Engineer: This site on a phage gp6-like head-tail connector protein is mostly loop, with acidic side chains and backbone polar groups mixed among aromatic rings. How does a nanobody cover the greasy parts while satisfying the polar ones?

The target: MVNLNNSPVSLEEFKQHLRIFHDMQDSNLTTMLLAAVGSVEKFTGVDFAVDYKDNVPYQLKAAILLTAGRLFENPTDAMDGIPTVAQNLIRDFRWEK

The starting nanobody: QVQLVETGGGSVQAGDSLTLSCAASERNLDNYLMGWYRQVPGKEREPVAALYVRSGKTNYADSVEGRFTISRDNAKNTMYLRMSSLKPEDTAVYYCAAKNLLYPPSGFQYWGQGTQVTVSS

Predicted structure:
């Protein structure tokens, strides 16, 4: 299971993506980040707790940041899944039936 | 460069089980997606099952879920497809395939020669 210790994108990386320089929202941001990691895992089939370790492809990291960023900017958004731009970046990592 | 060789095909009766093997030349396939495809003459290859080598996560086509099991023995560098409750419609040439997941291309990069499975009524 992915947690902050083994996440392919660190909380610090996510905070820099959002230009947040304080710690007051860390718990909420952690929830958004780890939810985004889970969404990318579901879309691709990759298991970030086991796969890649320190060598995570940038397309996967970018997709996580885009997904977590959408959750942050649109906290009441009912849209499921991953933004279309993120899906296009990582489509080749999944098995297509 | 990955070379794949399928073995274990044959003729069986409906309801029987059969296990296919796919031996790989490359020892370290940790960052690969491996899979099984099948093809009936005159039709396109269709997906059967896939396995993410490092995590061991598996996926199956709807038509075989619950009947087929994909697995891998890391020590032997061999992937397996255990097919149970076989039906005449499972008759096909079965191919194993591999795809690198560090810089994945569209589709699978490496394919075996195929092994025939024939299921009689």
């Amino acid at each position: 299971m992915v947690n902050l210790n083994n996440s392919p994108v660190s909380l610090e990386e996510f905070k820099q993506h959002l230009r947040i320089f304080h710690d007051m929202q860390d718990s909420n941001l952690t929830t958004m980040l780890l939810a985004a990691v889970g969404s990318v895992e579901k879309f691709t089939g990759v298991d970030f707790a086991v796969d890649y370790k320190d060598n995570v492809p940038y397309q996967l990291k970018a997709a996580i940041l885009l997904t977590a960023g959408r959750l942050f900017e649109n906290p009441t958004d009912a849209m499921d899944g991953i933004p279309t731009v993120a899906q296009n970046l990582i489509r080749d990592f999944r098995w297509e039936k | 460069q990955v070379q794949l060789v399928e073995t274990g095909g044959g003729s069986v009766q409906a309801g029987d089980s059969l296990t296919l093997s796919c031996a790989a030349s490359e020892r370290n396939l940790d960052n690969y997606l491996m899979g099984w495809y099948r093809q009936v003459p005159g039709k396109e290859r269709e997906p059967v099952a896939a396995l993410y080598v490092r995590s061991g996560k598996t996926n199956y086509a709807d038509s075989v879920e619950g009947r087929f099991t994909i697995s891998r023995d890391n020590a032997k560098n061999t992937m397996y497809l255990r097919m149970s409750s076989l039906k005449p419609e499972d008759t096909a040439v079965y191919y194993c395939a591999a795809k690198n997941l560090l810089y994945p291309p569209s589709g699978f990069q490496y394919w075996g020669q195929g092994t025939q499975v024939t299921v009689s009524s």

Analyst: The structures and binding effects here are all computed, not measured. Numbering runs sequentially along each chain, without an antibody scheme. Initially, binder L33, Y37, P47, A50, N59 and F108 gather around target W95, while CDR2 and CDR3 reach the surrounding surface. Each variant is compared with the parent sequence, the best so far.

Engineer: What about R54Q with S55E in CDR2?

Analyst: R54 rests on target V50 and D51, near the like-charged K53, and S55 grazes target D47, V50 and D51. Predicted binding is sharply reduced, with no reliable pose. Removing a positive charge and adding a negative one beside two aspartates may be responsible.

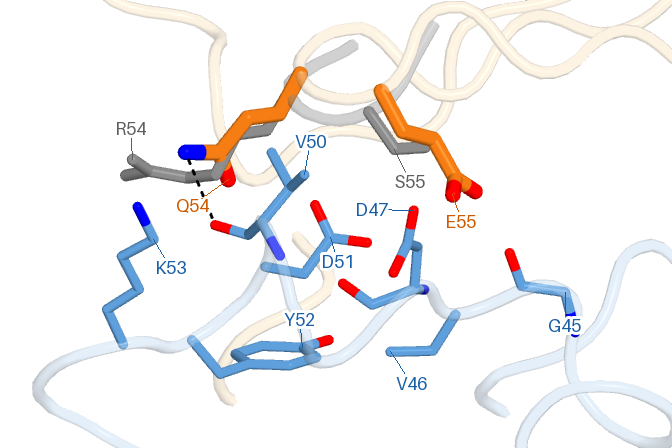
R54Q and S55E near target D47, V50 and D51, with old side chains gray, new ones orange and target residues blue. Throughout, dashed lines are the polar contacts of just the one model drawn; the text goes by what most predictions agree on, which may be fewer bonds.

Engineer: And R54K with P104Y?

Analyst: R54 lies against target V50 and D51, and P104 in CDR3 against target D92 and F93. The variant scores far below the parent sequence and has no dependable pose. Lysine keeps the charge, so charge loss cannot explain this.

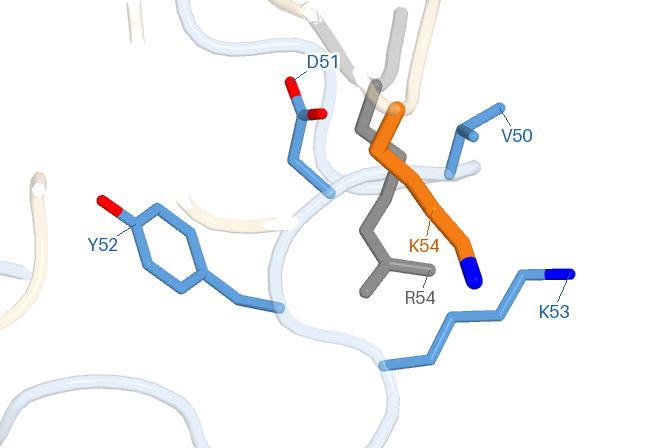
R54K beside target V50, D51 and K53.

Engineer: What does P104F do alone?

Analyst: It replaces the proline against target D92 and F93, and is predicted to be very harmful. The pose becomes uncertain. Proline's compactness or its restraint on the loop probably matters.

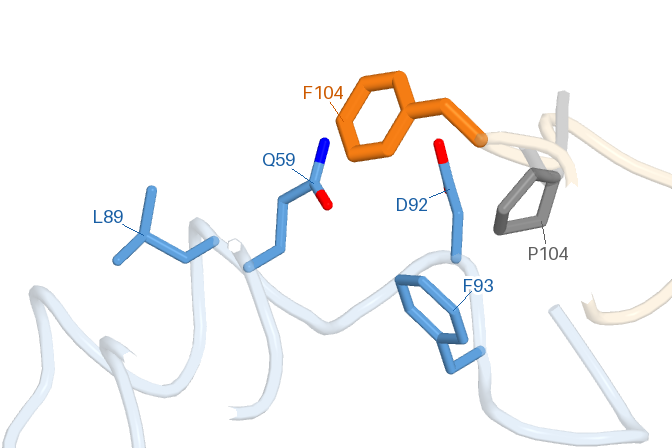
P104F near target L89, D92 and F93.

Engineer: How about Y52I in the binder's CDR2?

Analyst: This tyrosine hydrogen-bonds to the backbone of target T44, F93 and W95, and covers G45. Predicted binding is reduced. Isoleucine meets target V46 and D51, and binder S55 gains a bond to D51, but a nonpolar side chain here apparently cannot repay the lost polar contacts.

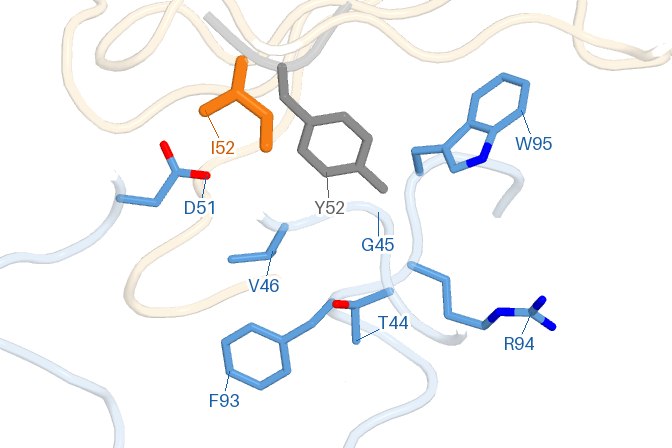
Binder Y52I among target T44, V46, D51 and W95.

Engineer: Suppose the binder takes Y52F and S55F?

Analyst: Y52 holds those backbone bonds, while S55 just brushes target D47, V50 and D51. This is expected to be a much weaker binder, without a credible pose. Either the missing hydroxyls or the bulk at 55 could be the cause.

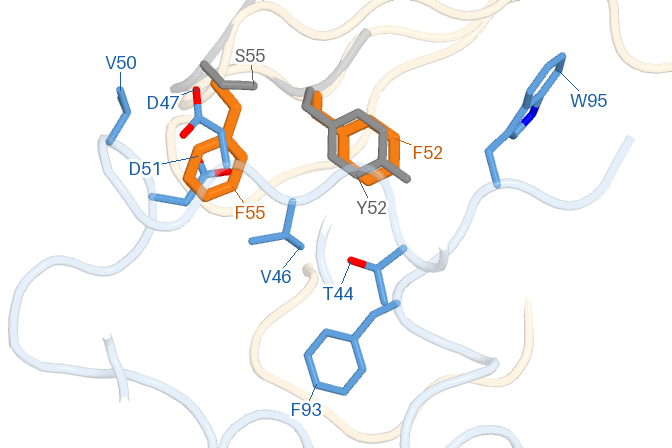
Y52F and S55F laid onto the parent pose, near target T44, D47 and D51.

Engineer: What of N31I in CDR1 with L101I in CDR3?

Analyst: N31 skims target Y52, while L101 bonds to that tyrosine through its backbone and leans on target F93. The pair is predicted to be helpful and enters the parent sequence. I101 keeps the bond and nestles against target D51 and Y52, and binder Y37 now bonds to target W95's backbone. I31 makes no lasting contact, so I101 seems the likelier contributor, though it is not isolated.

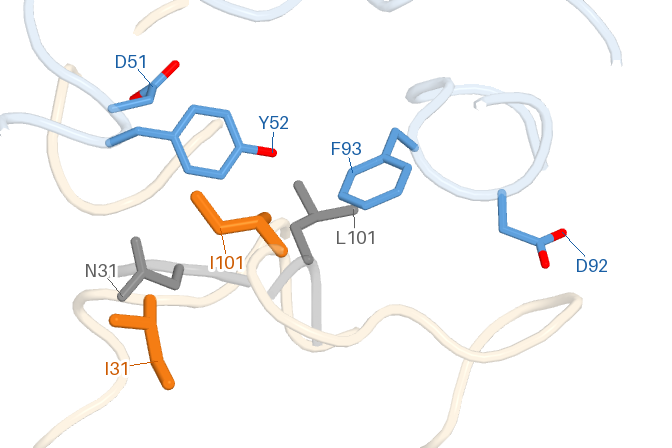
N31I and L101I with target D51, Y52 and F93.

Engineer: And binder Y52G with I101L?

Analyst: Binder Y52 now bonds to target T44's backbone and touches G45, V46, D51 and W95, while I101 sits on target D51 and Y52. The variant scores below the parent sequence. Glycine makes no steady contact, leucine retains only the backbone bond, and binder S55 loses its backbone bond to target D51. The thinner interface may explain it.

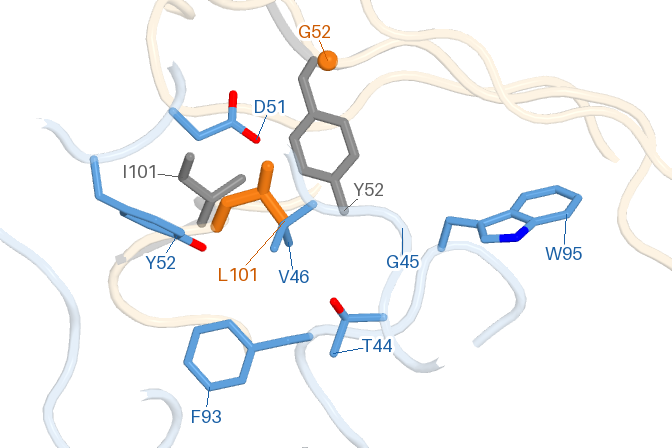
Y52G and I101L near target T44, D51 and Y52.

Engineer: How do S55K and P104M fare?

Analyst: S55 now touches target D47 and V50 and bonds to D51 through backbone and side chain. P104 still meets target D92 and F93. The substitutions are predicted to destabilize the complex severely, leaving no trustworthy pose. Lysine suits an acidic patch in principle, but both newcomers may be too long.

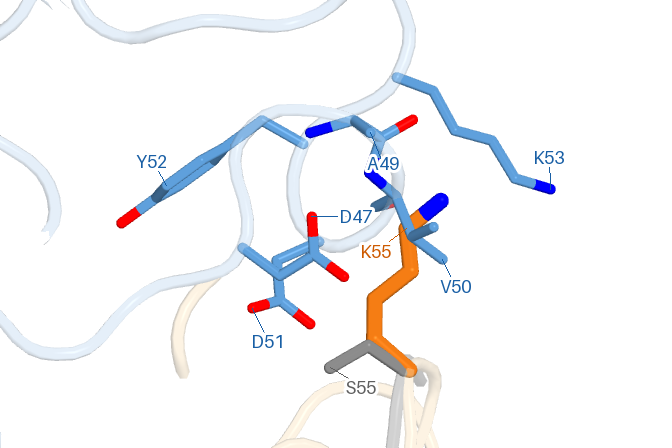
S55K laid onto the parent pose, beside target D47, V50 and D51.

Engineer: What about S55T with L102I?

Analyst: S55 bonds to target D51, and L102 in CDR3 lies on target Y52 and P57. A weaker binder is expected. The pose shifts, T55 loses steady contact, and I102 meets target V46, D51 and Y52. Binder R54 gains a salt bridge to D51, apparently too little compensation.

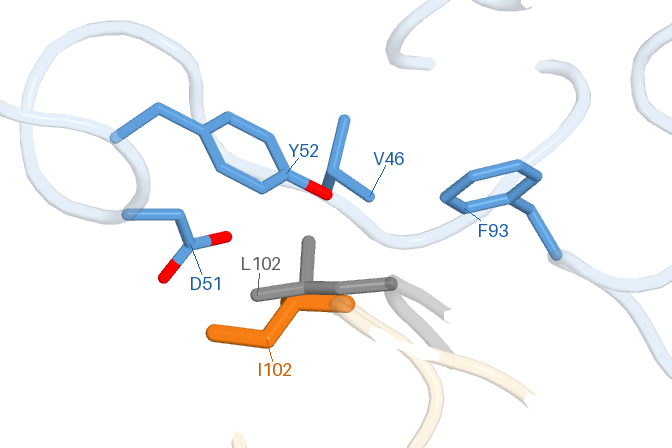
L102I near target V46, D51 and Y52, with the old binder laid onto the new pose.

Engineer: And K57I with I101F?

Analyst: K57 in CDR2 bonds to target G45's backbone and rests on D47, while I101 contacts target D51 and Y52. Predicted binding is greatly reduced. I57 hardly reaches its neighbors, and F101 keeps target Y52 but not D51. Losing an amine beside a carbonyl and an aspartate plausibly contributes.

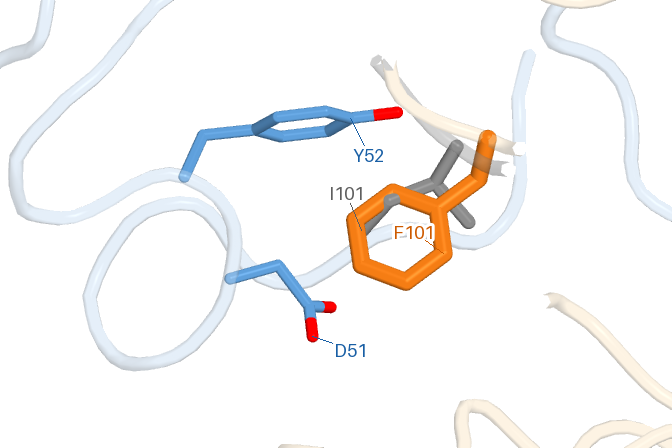
I101F beside target D51 and Y52.

Engineer: What happens with N59W and P104W?

Analyst: N59 in CDR2 bonds to target G45's backbone and touches W95, while P104 adjoins target D92 and F93. The variant scores far lower, and its placement is unreliable. Two large rings may simply not fit.

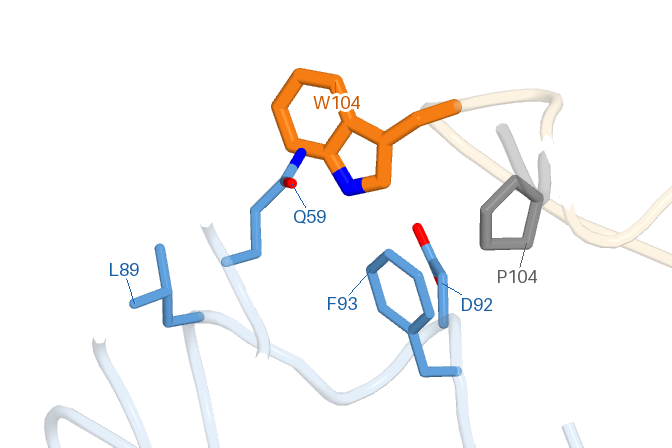
P104W laid onto the parent pose, near target D92 and F93.

Engineer: How about K57L with P104R?

Analyst: K57 engages target G45 and D47, and P104 target D92 and F93. Together these are predicted to be very harmful, with no convincing pose. Arginine might pair with D92, but that possibility does not appear to offset losing lysine and proline.

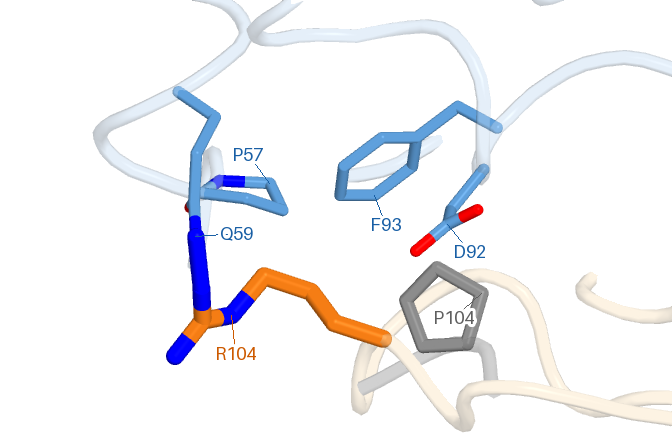
P104R near target D92 and F93.

Engineer: And K57W with L102T?

Analyst: K57 holds target G45's backbone, and L102 covers target Y52 and P57. Predicted binding is steeply reduced and the pose is unresolved. The lost amine and the smaller hydrophobic surface at 102 are both suspects.

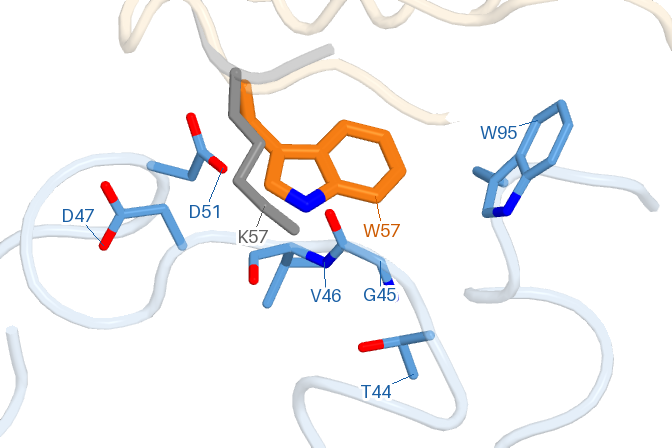
K57W laid onto the parent pose, near target G45 and D47.

Engineer: What about I31N with L102F?

Analyst: I31 has no steady partner, and L102 contacts target Y52 and P57. The variant is expected to be a stronger binder and becomes the parent sequence. The restored N31 also stays clear, while F102 spans target Y52, N55 and P57. The broader ring probably helps, though neither substitution appears alone.

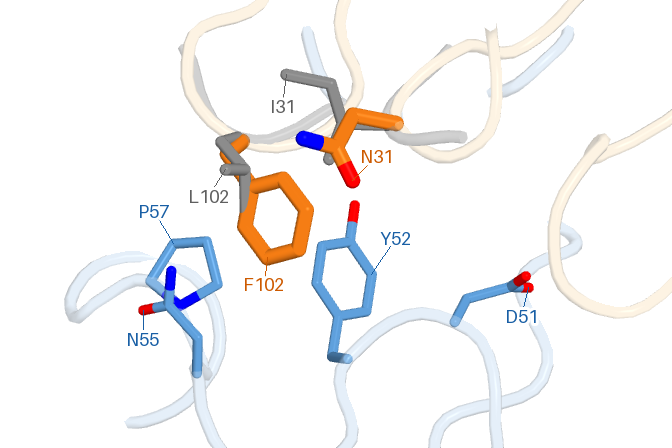
I31N and L102F with target Y52, N55 and P57.

Engineer: How do R54P and N59R do?

Analyst: R54 touches target V50 and D51, and N59 target G45 and W95. They are predicted to destabilize the complex. R59 preserves asparagine's contacts, but P54 disengages and binder Y52 loses its bond to target T44. Proline may distort CDR2, outweighing a new salt bridge from binder K57 to target D47.

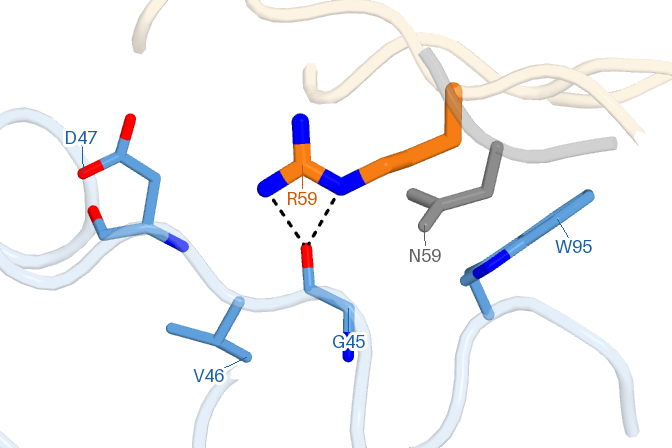
N59R beside target G45 and W95.

Engineer: And binder Y52S alone?

Analyst: The tyrosine bonds to target T44's backbone and touches G45, V46, D51 and W95. Predicted binding is improved, and S52 joins the parent sequence. Serine hydrogen-bonds to target D51, and binder K57 regains contact with D47. A short donor seems to suit this aspartate, offering what isoleucine and glycine could not, although those had different parents.

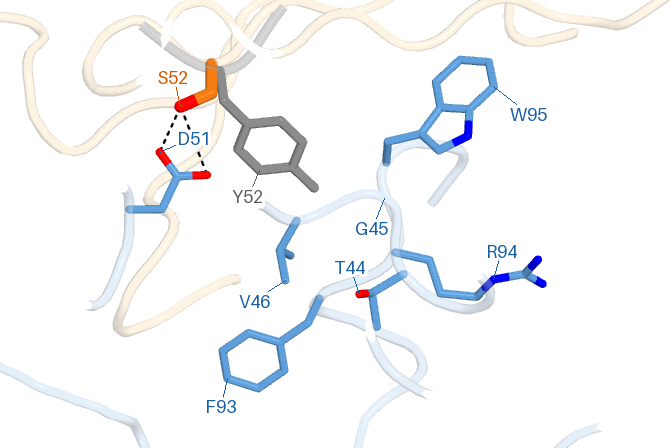
Binder Y52S among target T44, G45, D51 and W95.

Engineer: What of S55I with N59D?

Analyst: S55 bonds to target D51, and N59 to target G45's backbone. The variant scores far below the parent sequence. I55 touches target V50 and D51, and D59 forms a salt bridge with target K97, but both original bonding roles vanish, as does binder S52's bond to D51. That polar network appears worth more than the new ion pair.

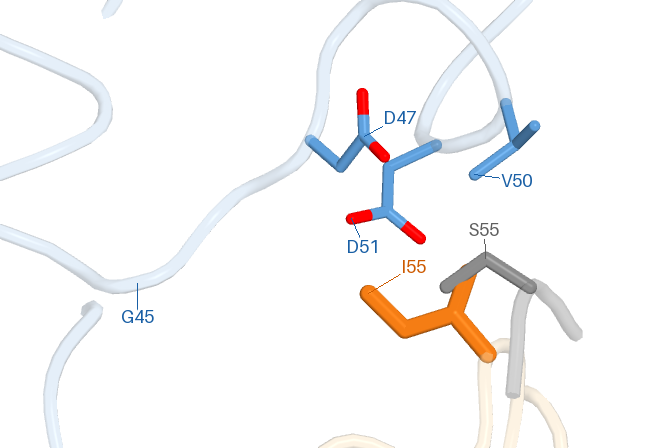
S55I beside target D47, V50 and D51.

Engineer: And I101L with F102L?

Analyst: I101 lies on target D51 and Y52, and F102 on target Y52, N55 and P57. Restoring both leucines is predicted to be harmful. They keep those partners, so the contacts explain little, though binder R54 and K57 slip off target D51 and D47, respectively.

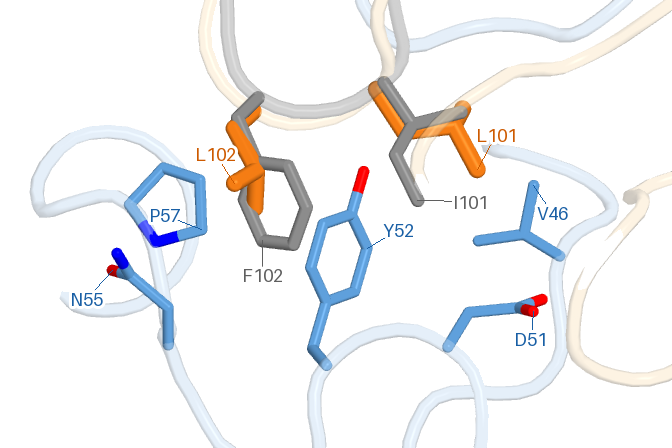
I101L and F102L near target D51, Y52 and P57.

Engineer: Which design comes out best?

Analyst: The one carrying Y52S, L101I and L102F. It scores far above the start, with a confidently predicted interface.

Its sequence: QVQLVETGGGSVQAGDSLTLSCAASERNLDNYLMGWYRQVPGKEREPVAALSVRSGKTNYADSVEGRFTISRDNAKNTMYLRMSSLKPEDTAVYYCAAKNIFYPPSGFQYWGQGTQVTVSS

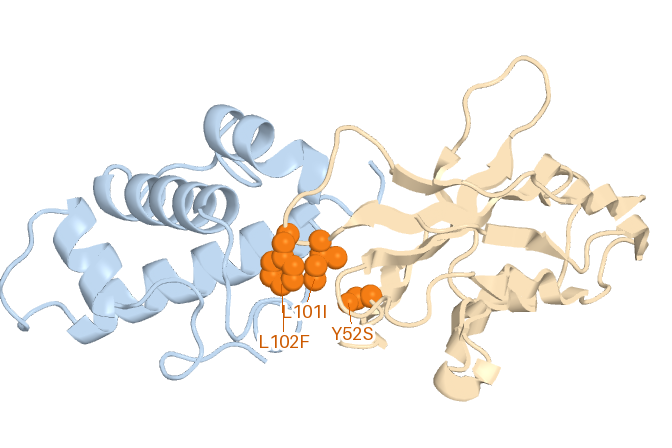
The final complex, target pale blue and binder pale orange, with side chains that differ from the start as orange spheres.

Engineer: So what does this target want from a binder?

Analyst: The predictions favor enclosing target W95 with binder L33, P47, A50 and N59, while Y37 and K99 bond to the nearby target backbone, though of these only N59 is varied. Target D51 favors small hydrogen-bond donors, serines at binder 52 and 55. Binder R54 lies alongside, and K57 and N59 supply donors to target G45's backbone. Around target Y52, the preference is hydrophobic, with isoleucine at binder 101 and phenylalanine at 102. Proline at 104 suits target D92 and F93.

The predictions disfavor bulky replacements for P104, larger residues at 55, hydrophobic residues at 57, and trading hydrogen bonds around target D51 and G45 for a salt bridge. The warnings about 55 and 57 rest on paired substitutions, so they are less certain than the one about P104.